# Nanobody substitutions at an interface with maize PYRD

The target was the chloroplastic riboflavin biosynthesis protein PYRD of Zea mays.

Target sequence: PRLAAGALSGRCQAQAAGDLDDAHYMRRCVELARKAAGHTSPNPMVGCVIVRDGRVVGEGFHPKAGQPHAEVFALRDAGNLAENATAYVSLEPCNHYGRTPPCTEALINAKVKEVVVGMTDPNPIVASKGIEKLQGAGISVRVGVEEALCRKLNEAYIHRMLTGKAFATLRATLSMNGIITNQIGKGADQSGGYYSQLMKEYDGVIISSDLAKMSALPLSREAGTNQPLCIIIAQGESSRLHIPSLSQEHASRAIVLADSPVTVEPAGVEVAVFRQIDLESILQLLAQRGLCSVLVDFREAGESFASLLNDFQEDKLVQKVVVEVLPFWLASDGLSNLAFGGSQSFPLKNLELRDVNGSVLLEGYV

Starting nanobody, numbered sequentially along its chain: EVQLVESGGGLVQPGRSLTLSCAASGFTFSEYSMGWYRQAPGKQRELVAAVNKGSAFYADSVKGRFTISRDNAKNSIYLQMNSLRPEDTALYYCALKGYELTGTKKKYLDYWGQGTQVTVSS

Co-folded model of the target and the binder:
């Protein structure tokens, strides 16, 4: 038993080490891909790592729409070293000929020995076509390493591809005693803070007209970022809406969705009028405009804005919830104050939490 | 036009040293991997050593004896070959392989020098 256990342990350890190496390199791909957060929409975020003899010889990520894919940057990096190497990629390599040859051809030309794929392409029309092309050229392909992590990286892209609709997240802030508050945690909206990062990661942010009138419009303070389209919901609004933080020069950064005609200052801000504004209609409009991800920022919400979120879990309108819990106990009459209602209880899935400068940030899926 | 010119080959006794040089032109040298390959009589061409921006690779048969280096100011790579053995006798080639990226475009690179002969004989 000792000799057999040692032999089995040796083979098991070697195989387990190889599996851990795969996960390590795929996690690096995801880390690289995240460098392009906020810049690739409507394209997914993708990273690639090329490994030869246990050493990283090339790395790359897709930096923004219209630029080369991750695999090409990694192959440029690796050069001569790509031959007989293993290429790790977070998303199945493309196999369609567009303006440039597909990434499958680049990998084949470099004579990589093996390709390890985090997830297949979620587009059913092209799913597995890249894998099949590589296999047809004699390249070994393994699929599914760190698949859950790779899927989370591109959850908005996947949702858009499968449903045609934007990925929607609801963000709110609570006191420690469960009272909805308009505050954002200390430092959260500064560079490196979670709120600033959210504004970088989403194509659009939905806010109340009250917030637009009273505060600066949400923006990211991350360097070099594309700012989200600000979608301002004006229900029961008077004939005029003044957005003091928005200059006429930047009027295109906002759109007003109103239930009656309204004149917006500054001039040039687009206004769309609906007979009745509901969340489904809002999300449908935004998807038609090409937004892949939308954040509903629940702050300065009046009753009309809050009612948009009644039963938000229904019809899969919202996929994700982000709640910041502040380290304050707010005075109240002792009753729980829910800012938005609903007729049904439901659990959140895959709950995660983290400390963000003295607050707790909770994230979960509907 | 990419040009790669090797030099420094010759006849040497076992145990001695040689330095091979490869002068490169026609591309932005510092951006690309460069490598040394060799082909012995009757054998297939094999990668001996390569360098990209941050890593060097050596074939097992030359580890500890050969060192690849690059000088971006002179657009050159070098192969320092120490403790030479008769089995190191081969025609040595400098090569540029990889991709050139210009905006959204890519171009496959596969360029070779003419080679320099190294003969190790007592």
């Amino acid at each position: 038993p000792r000799l057999a256990a040692g032999a089995l342990s040796g083979r098991c350890q070697a195989q387990a080490a190889g599996d851990l190496d795969d996960a390590h390199y795929m996690r690096r791909c995801v880390e690289l891909a995240r460098k392009a957060a906020g810049h690739t929409s409507p394209n997914p975020m993708v990273g690639c790592v090329i490994v030869r003899d246990g050493r990283v010889v090339g790395e790359g990520f897709h930096p923004k729409a219209g630029q080369p894919h991750a695999e090409v940057f990694a192959l440029r990096d690796a050069g001569n070293l790509a031959e007989n190497a293993t290429a790790y990629v977070s998303l199945e390599p493309c196999n369609h000929y567009g303006r440039t040859p597909p990434c499958t051809e680049a990998l084949i030309n470099a004579k990589v020995k093996e390709v390890v794929v985090g997830m297949t392409d979620p587009n059913p029309i092209v799913a597995s076509k890249g894998i099949e092309k590589l296999q047809g050229a004699g390249i070994s392909v393994r699929v599914g390493v760190e698949e859950a992590l790779c899927r989370k990286l591109n959850e908005a892209y996947i949702h858009r591809m499968l449903t045609g609709k934007a990925f929607a997240t609801l963000r709110a802030t609570l006191s420690m005693n469960g009272i909805i508050t308009n505050q954002i945690g200390k430092g959260a909206d500064q560079s490196g803070g979670y709120y600033s990062q959210l504004m970088k990661e989403y194509d659009g942010v939905i806010i109340s007209s009250d917030l637009a009138k009273m505060s600066a419009l949400p923006l990211s303070r991350e360097a070099g970022t594309n700012q989200p389209l600000c979608i301002i919901i004006a229900q029961g609004e008077s004939s005029r809406l003044h957005i003091p933080s928005l200059s006429q020069e930047h009027a295109s950064r906002a759109i007003v969705l109103a239930d009656s005609p309204v004149t917006v200052e500054p001039a040039g801000v687009e206004v769309a009028v609906f007979r009745q504004i509901d969340l489904e209609s809002i999300l449908q409009l935004l998807a038609q405009r090409g937004l892949c991800s939308v954040l509903v920022d629940f702050r300065e919400a009046g009753e009309s804005f809050a009612s948009l979120l009644n039963d938000f879990q229904e019809d899969k309108l919202v996929q994700k919830v982000v709640v910041e819990v502040l380290p304050f106990w707010l005075a109240s009459d002792g009753l729980s104050n829910l800012a938005f209602g609903g007729s049904q209880s439901f659990p959140l899935k895959n709950l995660e939490l983290r400390d963000v400068n003295g607050s707790v940030l909770l994230e979960g899926y509907v | 036009e990419v040009q790669l010119v090797e030099s420094g080959g010759g006849l040497v006794q076992p145990g001695r040293s040689l330095t091979l040089s490869c002068a490169a032109s026609g591309f932005t040298f510092s951006e690309y991997s460069m490598g040394w390959y060799r082909q012995a009589p009757g054998k297939q061409r094999e990668l001996v050593a390569a360098v990209n921006k941050g890593s060097a690779f050596y074939a097992d048969s030359v580890k500890g004896r050969f060192t690849i280096s690059r000088d971006n100011a002179k657009n050159s790579i070098y192969l320092q070959m120490n403790s030479l053995r008769p089995e190191d006798t081969a025609l040595y080639y400098c090569a540029l392989k990889g991709y050139e990226l210009t905006g959204t475009k890519k171009k496959y690179l596969d360029y070779w020098g003419q080679g320099t002969q190294v003969t190790v004989s007592s």

Every structure and binding outcome here came from computational prediction rather than measurement.

## Trial 1: p.Leu101Phe

The binder's Leu101, in CDR3, lay against Val72, Phe73 and Arg76 on a target helix. When phenylalanine replaced it, predicted affinity fell, and the starting design remained the baseline. The variant could not be placed reliably on the target, perhaps because a rigid aromatic ring was too bulky for this patch.

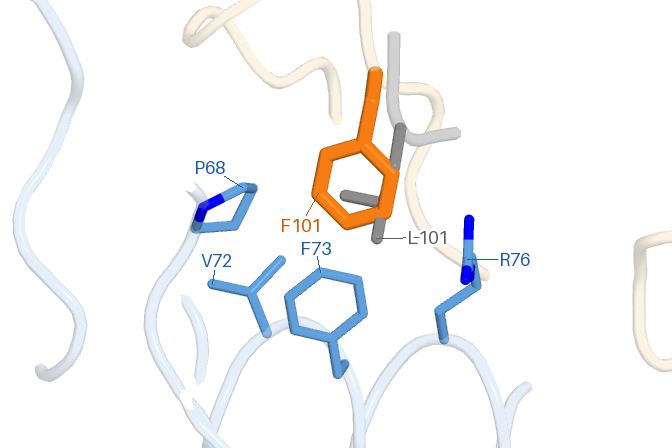
The p.Leu101Phe site with target Pro68, Val72, Phe73 and Arg76, showing the old side chain in gray, the new one in orange and target residues in blue. Dashes in these pictures mark polar contacts in a single prediction; the discussion ignores those that don't recur across predictions.

## Trial 2: p.Leu101Ile

The same leucine, resting on the same helix, was changed to its isomer isoleucine. Predicted affinity rose sharply, and this variant became the baseline. Ile101 still touched target Val72, Phe73 and Arg76, so its partners alone did not explain the gain. Branching nearer the backbone may have fitted this largely nonpolar surface more closely or restrained the loop.

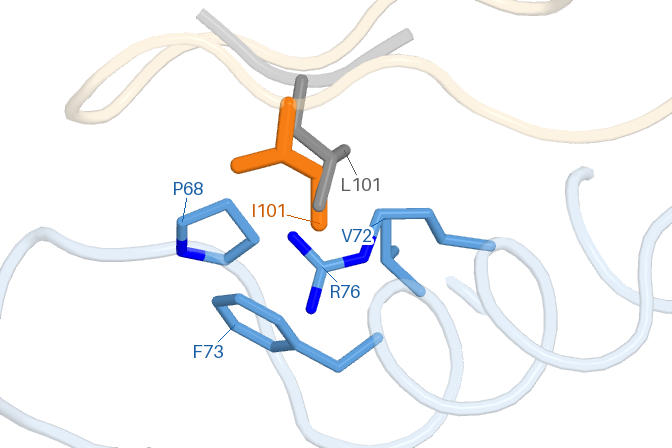
The p.Leu101Ile site with target Pro68, Val72, Phe73 and Arg76.

## Trial 3: p.Ala50Phe and p.Phe57Ala

Two CDR2 residues exchanged side chains: Ala50, which touched target Leu81, and Phe57, which touched both Leu81 and Arg52. The pair was predicted to be strongly deleterious and was dropped. No dependable binding geometry emerged. Crowding at position 50 or lost packing at 57 could have been responsible, but the two were not separated.

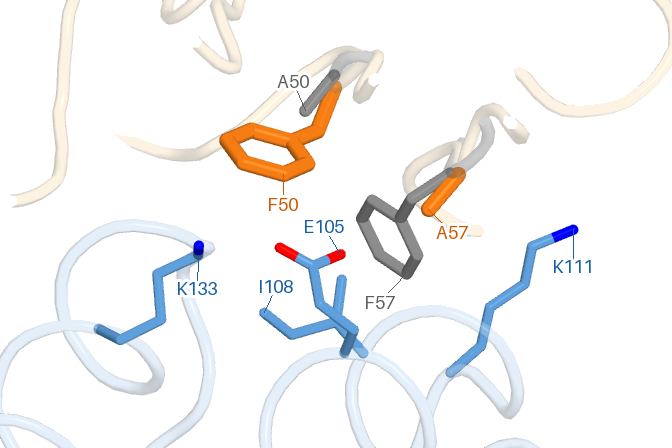
The p.Ala50Phe and p.Phe57Ala sites with target Glu105, Ile108, Lys111 and Lys133, the previous binder overlaid on the new pose.

## Trial 4: p.Phe57Ile and p.Tyr99Leu

Two aromatic binder residues became aliphatic. Phe57 had contacted target Arg52 and Leu81, while Tyr99 in CDR3 had spanned target Val72, Leu75, Arg76 and Ala106. The variant ranked worse, and the baseline stood.

Ile57 kept both partners, but Leu99 no longer reached Ala106. Binder Ala95 and Lys97 also lost contacts with target Asn80, although new hydrogen bonds formed to the target backbone at Val56 and Ala78, and binder Lys63 gained a salt bridge to Asp53. Leucine may have been too short to replace the tyrosine ring, though neither substitution was tested alone.

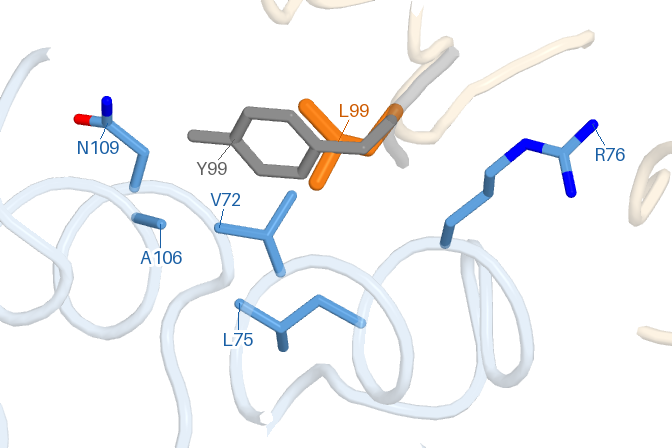
The p.Tyr99Leu site with target Val72, Leu75, Arg76, Ala106 and Asn109.

## Trial 5: p.Lys97Met

Lys97 in CDR3 leaned against target Asn80, and their backbones shared a hydrogen bond. Methionine in its place was predicted to destabilize the complex severely and was not retained. The binder's placement became uncertain. Because methionine is similarly long and flexible but nonpolar, the loss of a polar tip was a plausible cause.

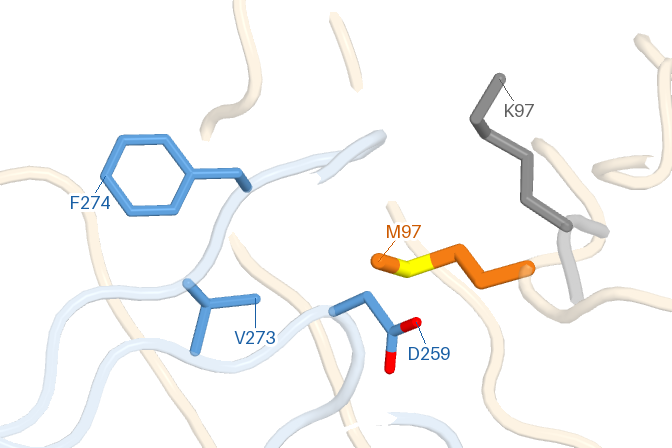
The p.Lys97Met site with target Asp259, Val273 and Phe274, the previous binder overlaid on the new pose.

## Trial 6: p.Ala56Thr and p.Phe57Leu

Adjacent CDR2 residues changed together. Ala56 had hydrogen-bonded through its backbone to target Arg55, and Phe57 had rested on target Arg52 and Leu81. The combination ranked better and was carried forward as the baseline.

Thr56 and Leu57 preserved those same contacts. Threonine may have favored an extended backbone, or leucine may have settled more easily against Leu81 and the aliphatic stem of Arg52. Neither could be credited individually.

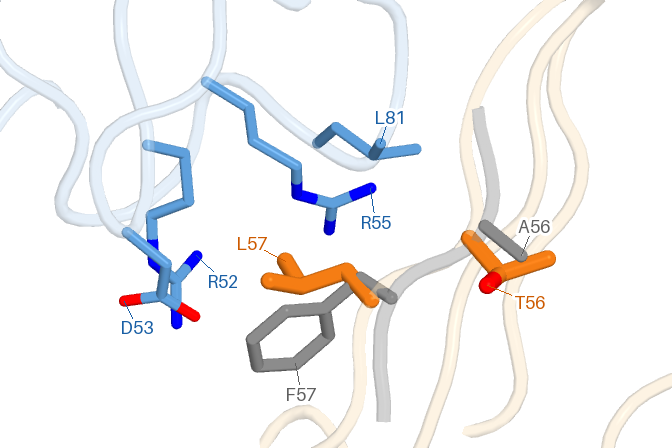
The p.Ala56Thr and p.Phe57Leu sites with target Arg52, Asp53, Arg55 and Leu81.

## Trial 7: p.Ser33Tyr

Ser33 in CDR1 sat against target Gly79 and Asn80, hydrogen-bonding to both the backbone and side chain of the asparagine. With tyrosine there, predicted affinity fell steeply, so serine stayed. The model gave no trustworthy arrangement of the complex. Tyrosine also carries a hydroxyl, but its ring probably held that group too far out and crowded a close approach.

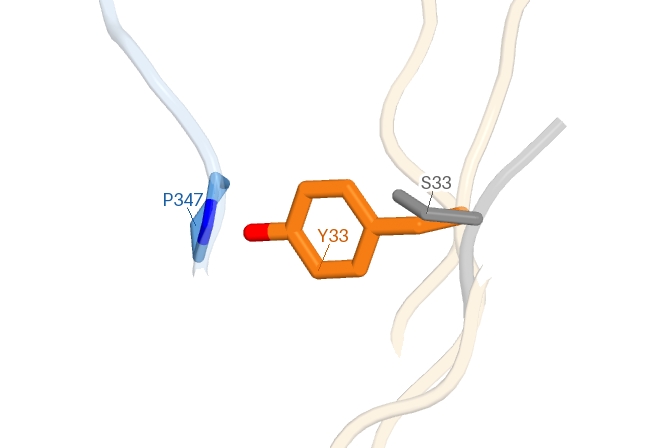
The p.Ser33Tyr site with target Pro347, the previous binder overlaid on the new pose.

## Trial 8: p.Thr56Ala and p.Tyr99Lys

Binder Thr56, whose backbone bonded to target Arg55, returned to alanine, while lysine replaced Tyr99, which covered target Val72, Leu75, Arg76 and Ala106. Together the substitutions were expected to hurt binding greatly, and neither was kept.

New contacts could not be assigned with confidence. Lysine would have removed the aromatic surface and brought a positive charge toward Arg76, a likely penalty, although a contribution from position 56 could not be excluded.

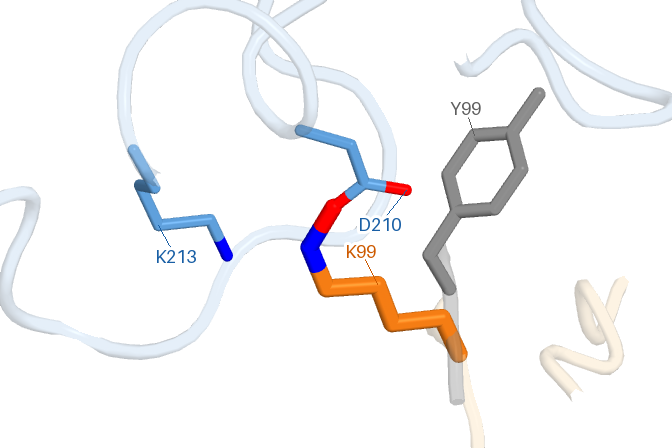
The p.Tyr99Lys site with target Asp210 and Lys213, the previous binder overlaid on the new pose.

## Trial 9: p.Ala50Thr and p.Thr56Ala

In CDR2, threonine replaced Ala50, which now touched target Asn80 and Leu81, and alanine again replaced Thr56 beside target Arg55. This design ranked far worse, leaving the baseline unchanged.

It had no well-defined position on the target. Ala56 had been tolerated in earlier baselines, which suggested crowding by the branched side chain at position 50. Those baselines carried Phe57, however, so the comparison was imperfect.

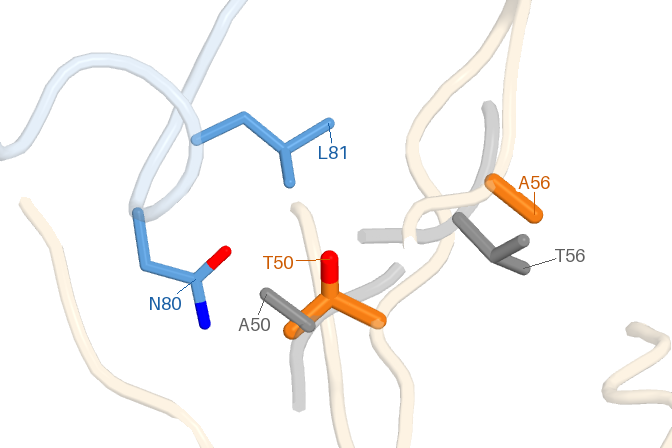
The p.Ala50Thr and p.Thr56Ala sites with target Asn80 and Leu81.

## Trial 10: p.Lys106Asn

Lys106 in CDR3 contacted target Val72 and Pro101 and hydrogen-bonded to the proline's backbone. Substitution with asparagine was predicted to be neutral and was not adopted.

Asn106 kept Val72 but traded Pro101 for Thr100. Elsewhere, binder Asn52 and Tyr99 gained hydrogen bonds to the target's Ala78 backbone and Asn109, respectively, while binder Lys97 approached the like-charged target Lys111. These gains and losses may have cancelled.

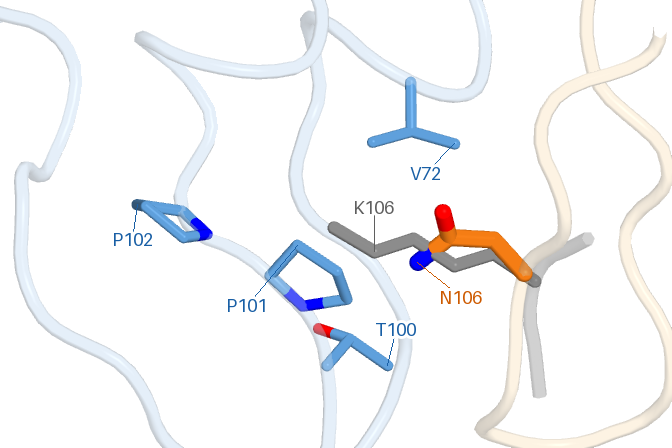
The p.Lys106Asn site with target Val72, Thr100, Pro101 and Pro102.

## Trial 11: p.Lys106Gln

Glutamine next replaced the same lysine beside target Val72 and Pro101. Predicted affinity rose slightly, enough to make this the baseline. Gln106 lacked the hydrogen bond to the proline's backbone but touched Val72, Thr100 and Pro101 together. One methylene longer than asparagine, it may have covered this target loop a little more fully.

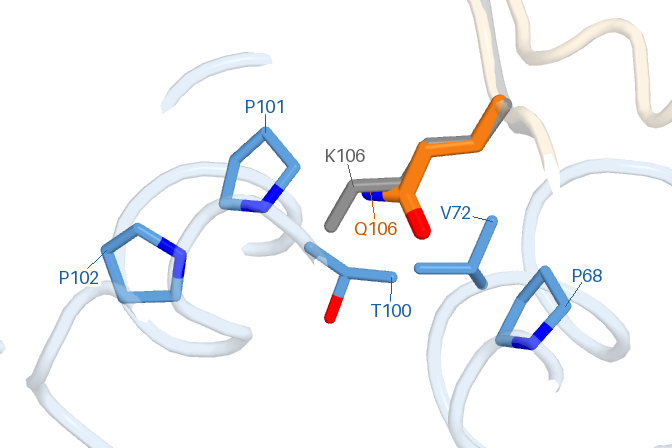
The p.Lys106Gln site with target Pro68, Val72, Thr100, Pro101 and Pro102.

## Trial 12: p.Lys97Thr

Binder Lys97, which lay against target Asn80 and held it through backbone hydrogen bonds, became threonine. The ranking hardly moved, and the baseline kept lysine.

Thr97 preserved the backbone bonds and replaced the packing with a side-chain hydrogen bond to Asn80. Binder Arg45 and Lys63 gained salt bridges to target Glu83 and Asp53, respectively, though Arg45 also neared the positive target Lys111. A charge at position 97 thus appeared dispensable.

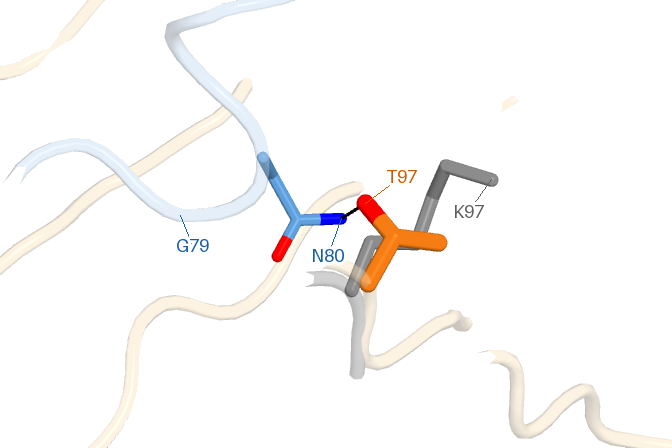
The p.Lys97Thr site with target Gly79 and Asn80.

## Trial 13: p.Lys97His

Histidine then took the place of Lys97 against target Asn80. It was expected neither to help nor to hurt appreciably, so the baseline held. His97 reproduced both the packing and the backbone hydrogen bonds. The tolerance of lysine, threonine and histidine, but not methionine, suggested that polarity mattered more than shape.

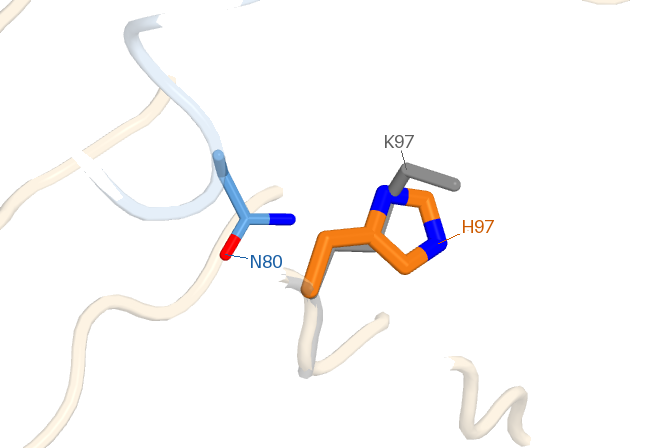
The p.Lys97His site with target Asn80.

## Trial 14: p.Gly35Gln and p.Thr104Trp

Two lightly engaged binder residues were enlarged. Gly35 in CDR1 had only grazed target Asn80, and Thr104 in CDR3 had skirted target Gly66, Gln67, Pro68 and Thr100. The pair was predicted to destabilize the complex greatly and was discarded.

No reliable docking arrangement remained. Sparse contact need not mean spare room, and either larger side chain might have caused a clash or reshaped the binder.

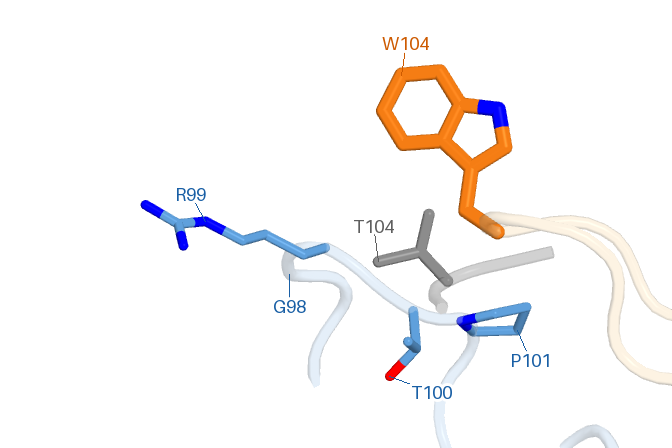
The p.Thr104Trp site with target Gly98, Arg99, Thr100 and Pro101, the previous binder overlaid on the new pose.

## What the predictions favored

The best design came from trial 11 and ranked far better than the start. It carried p.Ala56Thr, p.Phe57Leu, p.Leu101Ile and p.Lys106Gln, and its interface was modelled with confidence.

Final sequence: EVQLVESGGGLVQPGRSLTLSCAASGFTFSEYSMGWYRQAPGKQRELVAAVNKGSTLYADSVKGRFTISRDNAKNSIYLQMNSLRPEDTALYYCALKGYEITGTKQKYLDYWGQGTQVTVSS

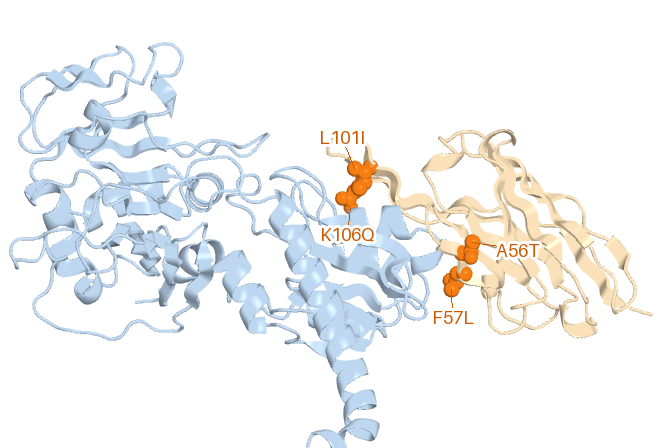
The whole final complex, with the target in pale blue, the binder in pale orange and side chains that differ from the start as orange spheres.

The predictions favored a close polar fit around target Asn80, with hydrogen bonds from binder Ser33, framework Tyr37 and the backbones of Ala95 and Lys97. Small residues seemed best at binder position 33 and, judging from paired substitutions, at 35 and 50, while 97 accepted several polar side chains. In CDR2, Thr56 and Leu57 were favored as a pair against target Arg55, Arg52 and Leu81. Binder Asn52 and Tyr108, never varied, added hydrogen bonds to the target backbone.

On the target helix around Val72 and Arg76, the clearest preference was for isoleucine at binder position 101, probably alongside an aromatic residue at 99. Glutamine at 106 offered a small further advantage. The predictions argued against phenylalanine at 101, methionine at 97 and added bulk at the small residues around target Asn80, and less certainly against leucine or lysine at 99 and tryptophan at 104.